# A minibinder against a Ralstonia Roadblock/LAMTOR2 protein

The surface covered by this binder lies on a Roadblock/LAMTOR2 domain-containing protein from Ralstonia. It comprises a helix rich in arginine, the loop preceding it and a histidine from another helix. The binder, a 64-residue miniprotein, meets it mainly with its first and third helices. All structures and effects on binding here come from computation, not experiment.

Target: MIPPLTIHDVFSELTEHCTELKGAAVATPEGLMLAATGAFDGDVPAACAAGLAANIDSHLSFVTPSRFNDSLIWTDSGIWHLTRLPYGHLLLIWSSPEEHVGRLRIATHRAAQQLVPMLCSMK

Starting binder: SMEDLAIDFAFFTFDKLGENPTKEQMAALLKEFTKENGVDEAEAKKFAKELMKKYFPEWSELLN

Here is the predicted structure of the unmutated complex.
């Protein structure tokens, strides 16, 4: 396997494995878009990812101390997969409901692993 | 790494066998994959089972 050179190379490999993918984005904890592909455009998806993760942290922490790691959310627009990356960054993936969940999870795991050194090198 | 190969095997399985592989199909594909990649079948099976147990337990049972 050839290591990816950029975040967009990570997205390209992800798209090769998840053919029902509608979009992917990497966001900072502040909601800034670092990279996006597919149907994602502008900072709105990044802001939404950051807000959702923060809301999950804050709301579940009323029940017990909690920090968001990972989620799969089924909606009428498809499957949304939100994953926490190092330094508070987030990986947001949007796929059609026909996507195989196991494949999506494994592909997301690989994408997250590939992103770690890229995010670390930016610090 | 063996984790990277396990991930590659999972994708190879999806590509070759679709979403509902049988135990016999998985066993044959594992032999093919490990021969092609020059890795020990027993070791590759262990890592593939661990990966699939986490993400897709039904397939992990097919590798028993």
């Amino acid at each position: 396997m050839i290591p990816p050179l950029t975040i967009h190379d990570v997205f390209s490999e992800l798209t090769e494995h998840c053919t029902e993918l509608k979009g992917a984005a990497v966001a900072t904890p502040e909601g800034l878009m670092l990279a996006a592909t597919g149907a994602f455009d502008g900072d709105v998806p990044a802001a939404c990812a950051a807000g959702l993760a923060a809301n999950i942290d804050s709301h579940l922490s009323f029940v017990t101390p909690s920090r968001f790691n990972d989620s799969l959310i089924w909606t009428d627009s498809g499957i949304w997969h939100l994953t926490r990356l190092p330094y508070g960054h987030l990986l947001l993936i949007w796929s059609s409901p026909e996507e195989h969940v196991g494949r999506l999870r494994i592909a997301t795991h690989r994408a997250a692993q590939q992103l770690v050194p890229m995010l670390c090198s930016m610090k | 790494s063996m984790e990277d190969l396990a991930i590659d095997f999972a994708f190879f399985t999806f590509d070759k066998l679709g979403e509902n592989p049988t135990k016999e199909q998985m066993a044959a594909l594992l032999k093919e994959f490990t021969k092609e990649n020059g890795v020990d079948e027993a070791e590759a099976k262990k890592f593939a089972k661990e990966l699939m147990k986490k993400y897709f337990p039904e397939w992990s049972e097919l590798l028993n």

Each variant edits the reference, the best binder so far, which is initially the starting design.

## 1. E3K, F11L, F14M

In the binder's first helix, E3 hydrogen-bonds to target H109 and Q113, F11 lies against target H17, I106 and A107, and F14 meets target H100 and R103. The edits are predicted to impair binding severely. No reliable complex emerges. Losing both aromatic rings or reversing a charge near a basic surface could be responsible.

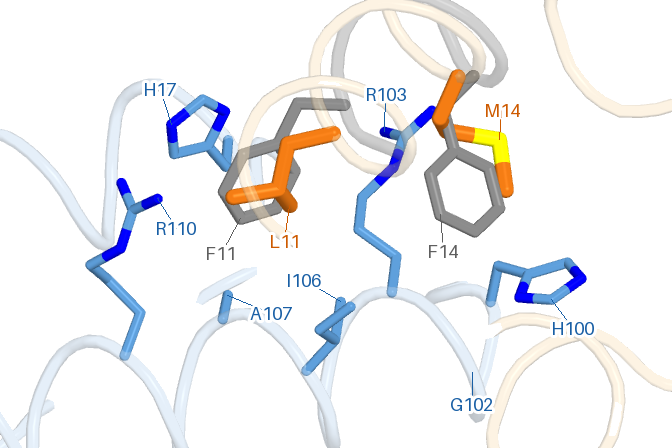
F11L and F14M near target H17, H100, R103 and I106, with old side chains gray, new ones orange and target residues blue. These views use one predicted model apiece and draw its polar contacts as dashes; the text counts only contacts that most of the models share.

## 2. A10S, E19D, L51F

Binder A10 grazes target I106, L51 in the third helix rests on it, and loop residue E19 touches target H100. A large loss of binding is predicted. The pose is uncertain, but a hydroxyl and a bulky ring may suit the surroundings of I106 poorly.

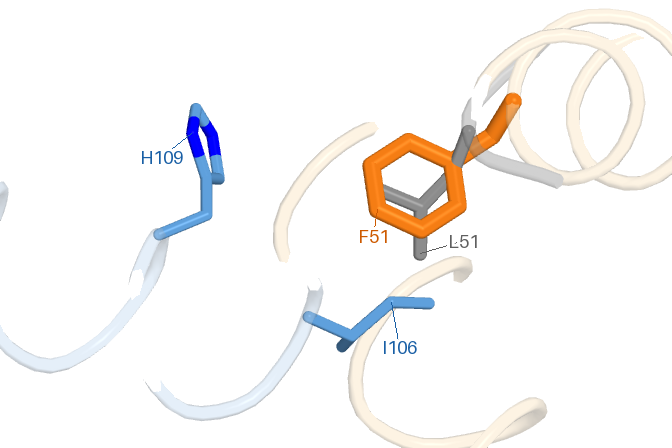
L51F beside target I106 and H109.

## 3. I7Q, F11E, F14W

Binder I7 contacts target I106 and R110, followed along the helix by the rings of F11 and F14. This variant is predicted to impair binding greatly and cannot be placed with confidence. Polar groups at 7 and 11 would probably be costly to bury against I106.

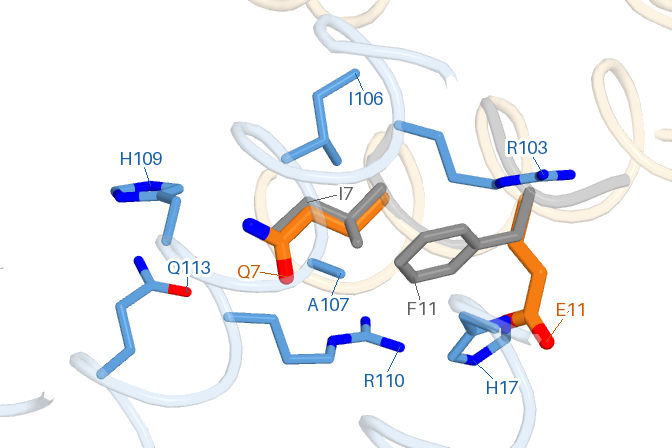
F11E and I7Q, superposed on the reference pose, near target H17, I106 and R110.

## 4. E3R, D8E, Y55M

Besides E3's hydrogen bonds, these edits involve binder D8's salt bridge with target R110, and binder Y55, which lies against target R105, I106 and H109 and hydrogen-bonds to the last. Binding is predicted to suffer badly, with no dependable pose. Methionine lacks tyrosine's ring and hydroxyl, and the new arginine may be repelled by the basic helix.

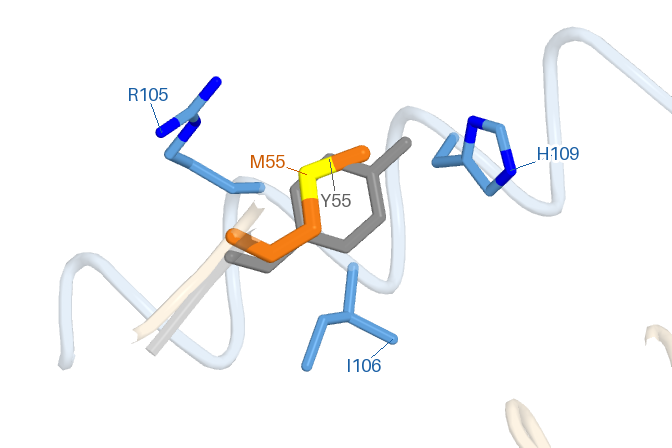
Y55M beside target R105, I106 and H109.

## 5. E3Y, F11A, F14Y

Binder E3 holds target H109 and Q113, while F11 and F14 cover the stretch from target H100 to A107. The changes are predicted to impair binding sharply. No trustworthy arrangement is found; alanine would presumably leave much of F11's space empty.

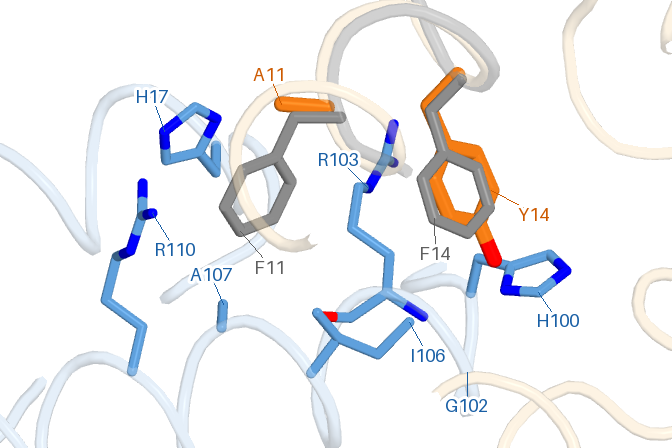
F11A and F14Y, overlaid on the reference pose, near target H17, H100, R103 and I106.

## 6. D8V, F14H, E19Y

Binder D8 pairs with target R110, and F14 and E19 both touch target H100. The prediction is for much weaker binding, without a well-defined complex. Removing two acids may reduce attraction to the target's arginines, although F14H could also contribute.

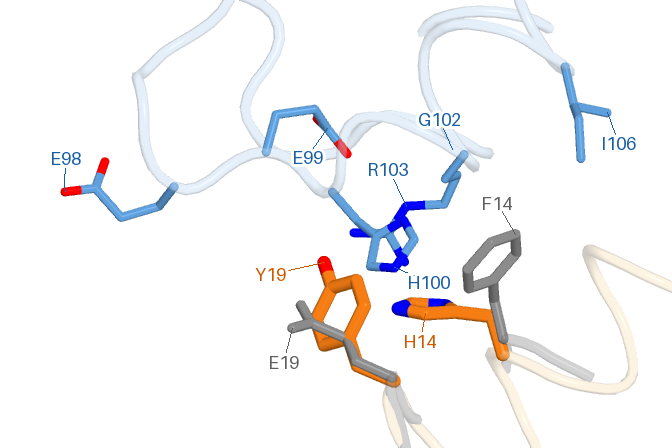
E19Y and F14H, placed on the reference pose, near target E99, H100 and R103.

## 7. I7F, E19I, Y55W

Binder I7 and Y55 both contact target I106, and E19 lies by target H100. Together the edits are predicted to impair binding heavily. The docking is unresolved, so crowding by the larger rings is only a possibility.

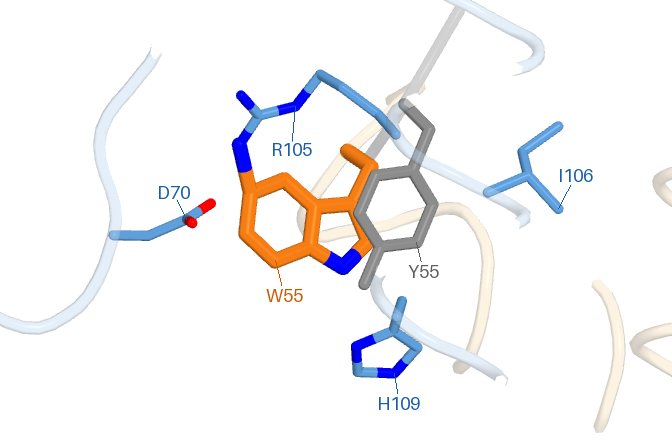
Y55W near target D70, R105, I106 and H109.

## 8. I7V, F11M, F14H

Binder I7, F11 and F14 form a nonpolar stripe running from target R110 past I106 to H100. Predicted binding falls steeply, and no credible pose remains. Shrinking all three side chains may leave too little surface for close packing.

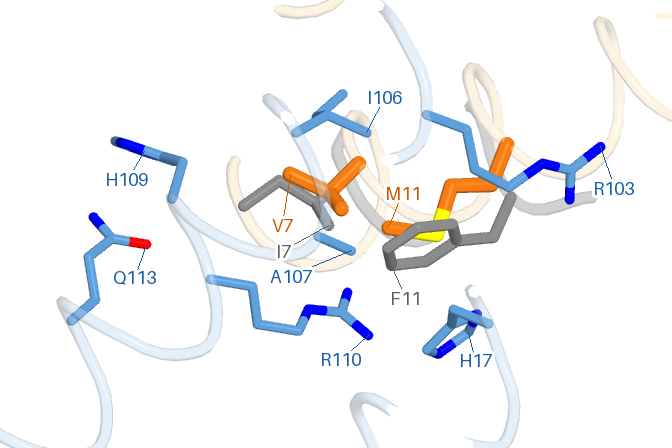
F11M and I7V near target H17, I106, A107 and R110.

## 9. E3F, L51I, Y55I

Binder E3 and Y55 both hydrogen-bond to target H109, while L51 touches target I106. These replacements are predicted to impair binding markedly, leaving the binder's position uncertain. None of the new side chains can hydrogen-bond, which may leave H109 unsatisfied.

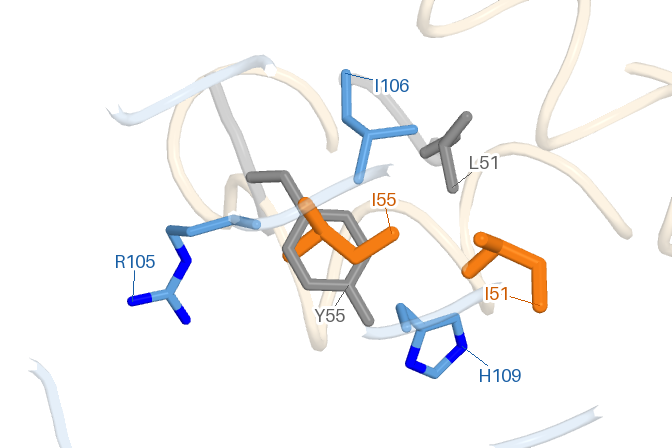
Y55I and L51I beside target R105, I106 and H109.

## 10. T13V, E50A, F56H

Binder T13 and E50 make no lasting target contact; F56, in the loop after the third helix, rests on target H100 and G102. The variant is predicted to improve binding and becomes the reference, with all three edits retained.

H56 keeps the same partners, while V13 and A50 stay off the target. Binder E19 gains a salt bridge with target R103, I7 exchanges target I106 for H109, and D4 loses its salt bridge with target R110. A more polar ring may suit the target's loop, or the other edits may adjust the binder's helices; their effects cannot be separated.

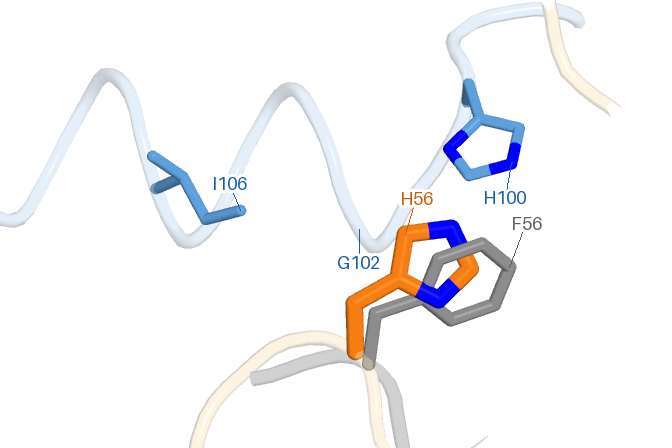
F56H beside target H100, G102 and I106.

## 11. I7V, D8E, F11L

Binder I7 now contacts target H109 and R110, D8 pairs with R110, and F11 covers target H17, I106 and A107. The edits are predicted to impair binding.

V7 touches only R110, E8 preserves the salt bridge, and L11 keeps the ring's partners while also reaching R110. Binder D4 gains a hydrogen bond to target Q113 but loses its backbone bond with R110, and E3 releases H109 and Q113. The helix seems to settle differently, perhaps because leucine fills the ring's space imperfectly.

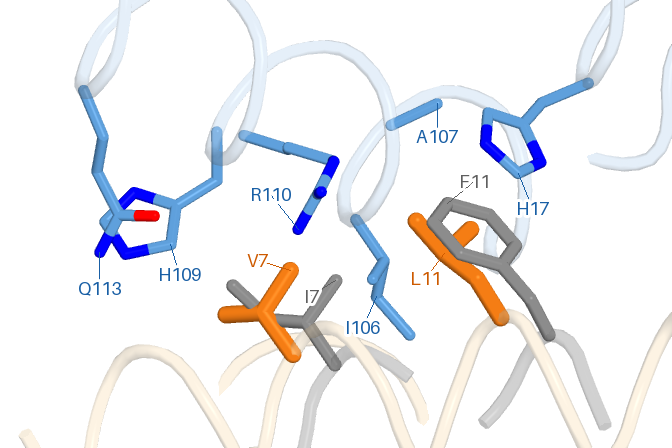
F11L and I7V near target H17, I106, H109 and R110.

## 12. D4N, L51F, K54M

Binder D4 and K54 form backbone hydrogen bonds with target R110 and R105, respectively, and L51 only brushes target H109. A severe drop in binding is predicted.

Both backbone bonds persist, and F51 lies against target I106 and H109, so the contacts do not explain the loss. Removing an acid near R110 or straining the fit with a ring might.

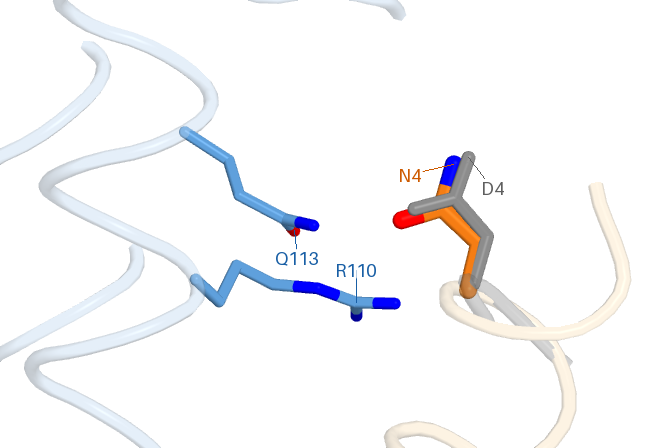
D4N near target R110 and Q113.

## 13. A10G, F11Y, F14Y

Binder A10 sits against target I106, beside F11, while F14 contacts target H100 and R103. These edits are predicted to impair binding substantially.

G10 and Y11 both lose I106, with Y11 now touching target R103; Y14 hydrogen-bonds to that arginine's backbone. Binder I7 and L51 pick up I106, but E19 loses its salt bridge and H56 leaves target H100 and G102. The hydroxyls may shift the rings, and glycine may destabilize the helix.

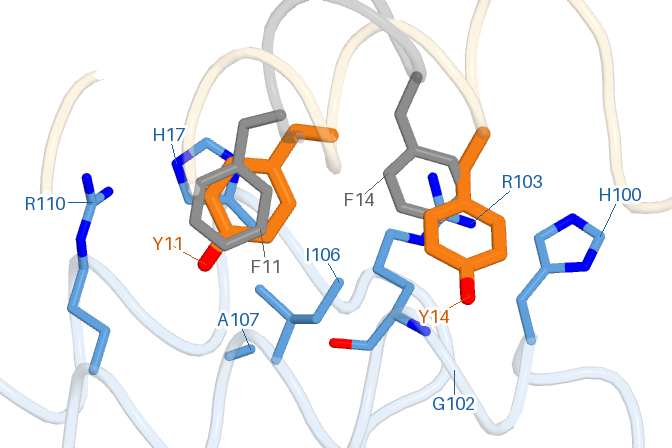
F11Y and F14Y near target H17, H100, R103 and I106.

## 14. E3N, F11T, E19T

Binder E3 bonds to target H109 and Q113, F11 covers target I106 and its neighbours, and E19 pairs with target R103. Far weaker binding is predicted, with no convincing complex. Losing two acids and a large nonpolar ring plausibly costs both attraction and packing.

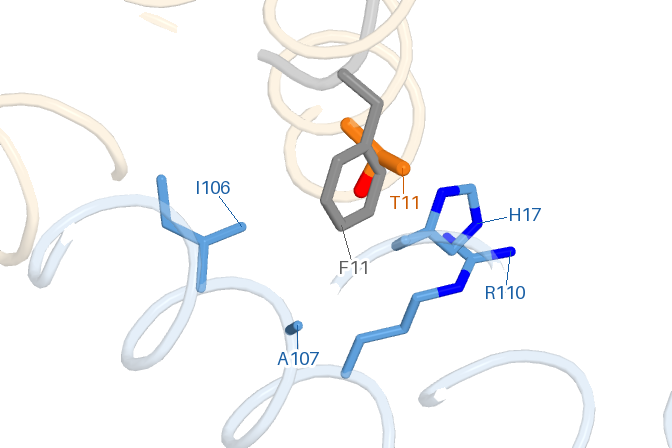
F11T near target H17, I106, A107 and R110.

## 15. E3D, F11P, H56Y

Binder E3, F11 and H56 span the site, touching target H109, I106 and H100, among others. The combination is predicted to impair binding drastically and yields no reliable pose. Proline is the likeliest cause, since it removes the ring and interrupts hydrogen bonding in mid-helix.

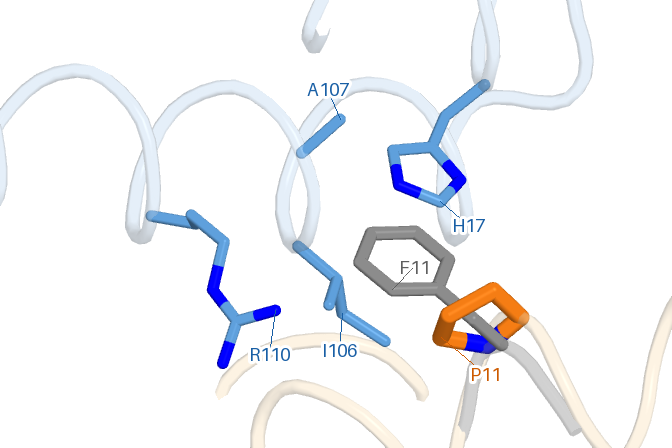
F11P, superposed on the reference pose, near target H17, I106 and A107.

## 16. A10I, F11L, L51V

Binder A10 and F11 share target I106, and L51 lightly touches target H109. Binding is predicted to weaken greatly.

I10 keeps I106, L11 loses target A107, and V51 merely skims I106. Binder E19's salt bridge, K54's backbone bond and H56's contact with target H100 disappear. Redistributing bulk around I106 may disturb the fit farther away.

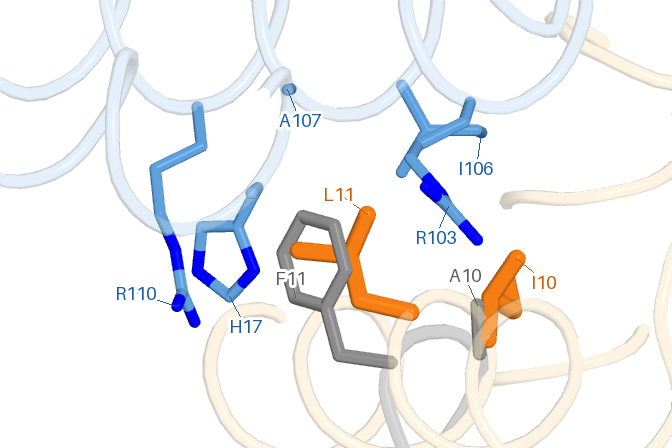
F11L and A10I near target H17, R103, I106 and A107.

## 17. E3D, I7V, E61P

Binder E3 hydrogen-bonds to target H109 and Q113, I7 contacts target H109 and R110, and E61, in the fourth helix, has no persistent target contact. The variant is predicted to improve binding, and all three edits are kept.

D3 rests against H109 and hydrogen-bonds to it, giving up Q113. V7 contacts target I106 and R110, binder Y55 leaves I106, and P61 stays off the target. The shorter side chains may let the helix seat more closely. Both appeared in losing variants, but always with F11 replaced; an indirect effect of P61 is also possible.

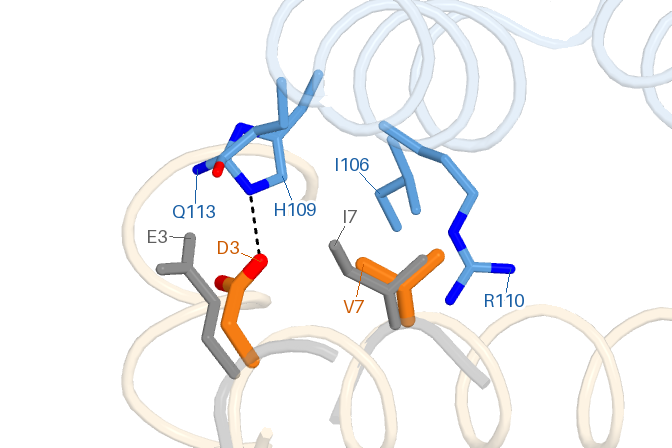
I7V and E3D near target I106, H109, R110 and Q113.

## The resulting design

Variant 17 is the best overall, with a confidently modelled interface and much better predicted binding than the start. It carries E3D, I7V, T13V, E50A, F56H and E61P.

Final binder: SMDDLAVDFAFFVFDKLGENPTKEQMAALLKEFTKENGVDEAEAKKFAKALMKKYHPEWSPLLN

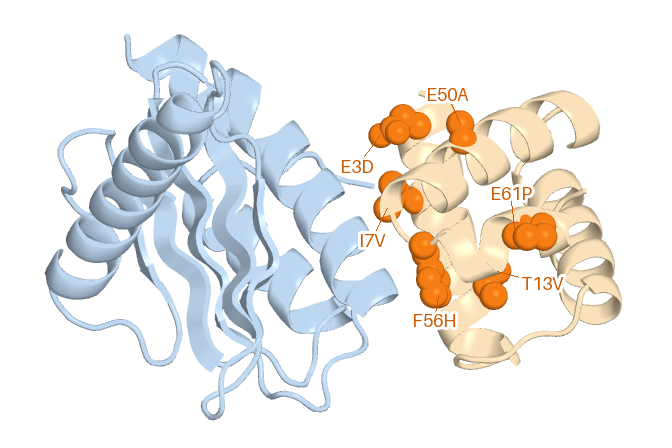
The final complex, with the target pale blue, the binder pale orange and side chains that differ from the start as orange spheres.

## What this target wants

The predictions favor nonpolar packing around target I106: a small alanine at binder position 10, valine or isoleucine at 7, leucine at 51 and phenylalanine at 11. They also favor phenylalanine at 14 against target H100 and R103, and tyrosine at 55 against target R105 and H109. Every variant replacing F11, F14 or Y55 fares worse, though always with other edits present.

Around this core, the favored design places acids at binder 3 for target H109, at 8 for target R110 and at 19 by target H100 and R103. Binder D4 and K54 supply backbone hydrogen bonds, and H56 covers the target's loop. The predictions argue against removing or reversing those negative charges, adding bulk or polarity around I106, and putting glycine or proline in the middle of the first helix.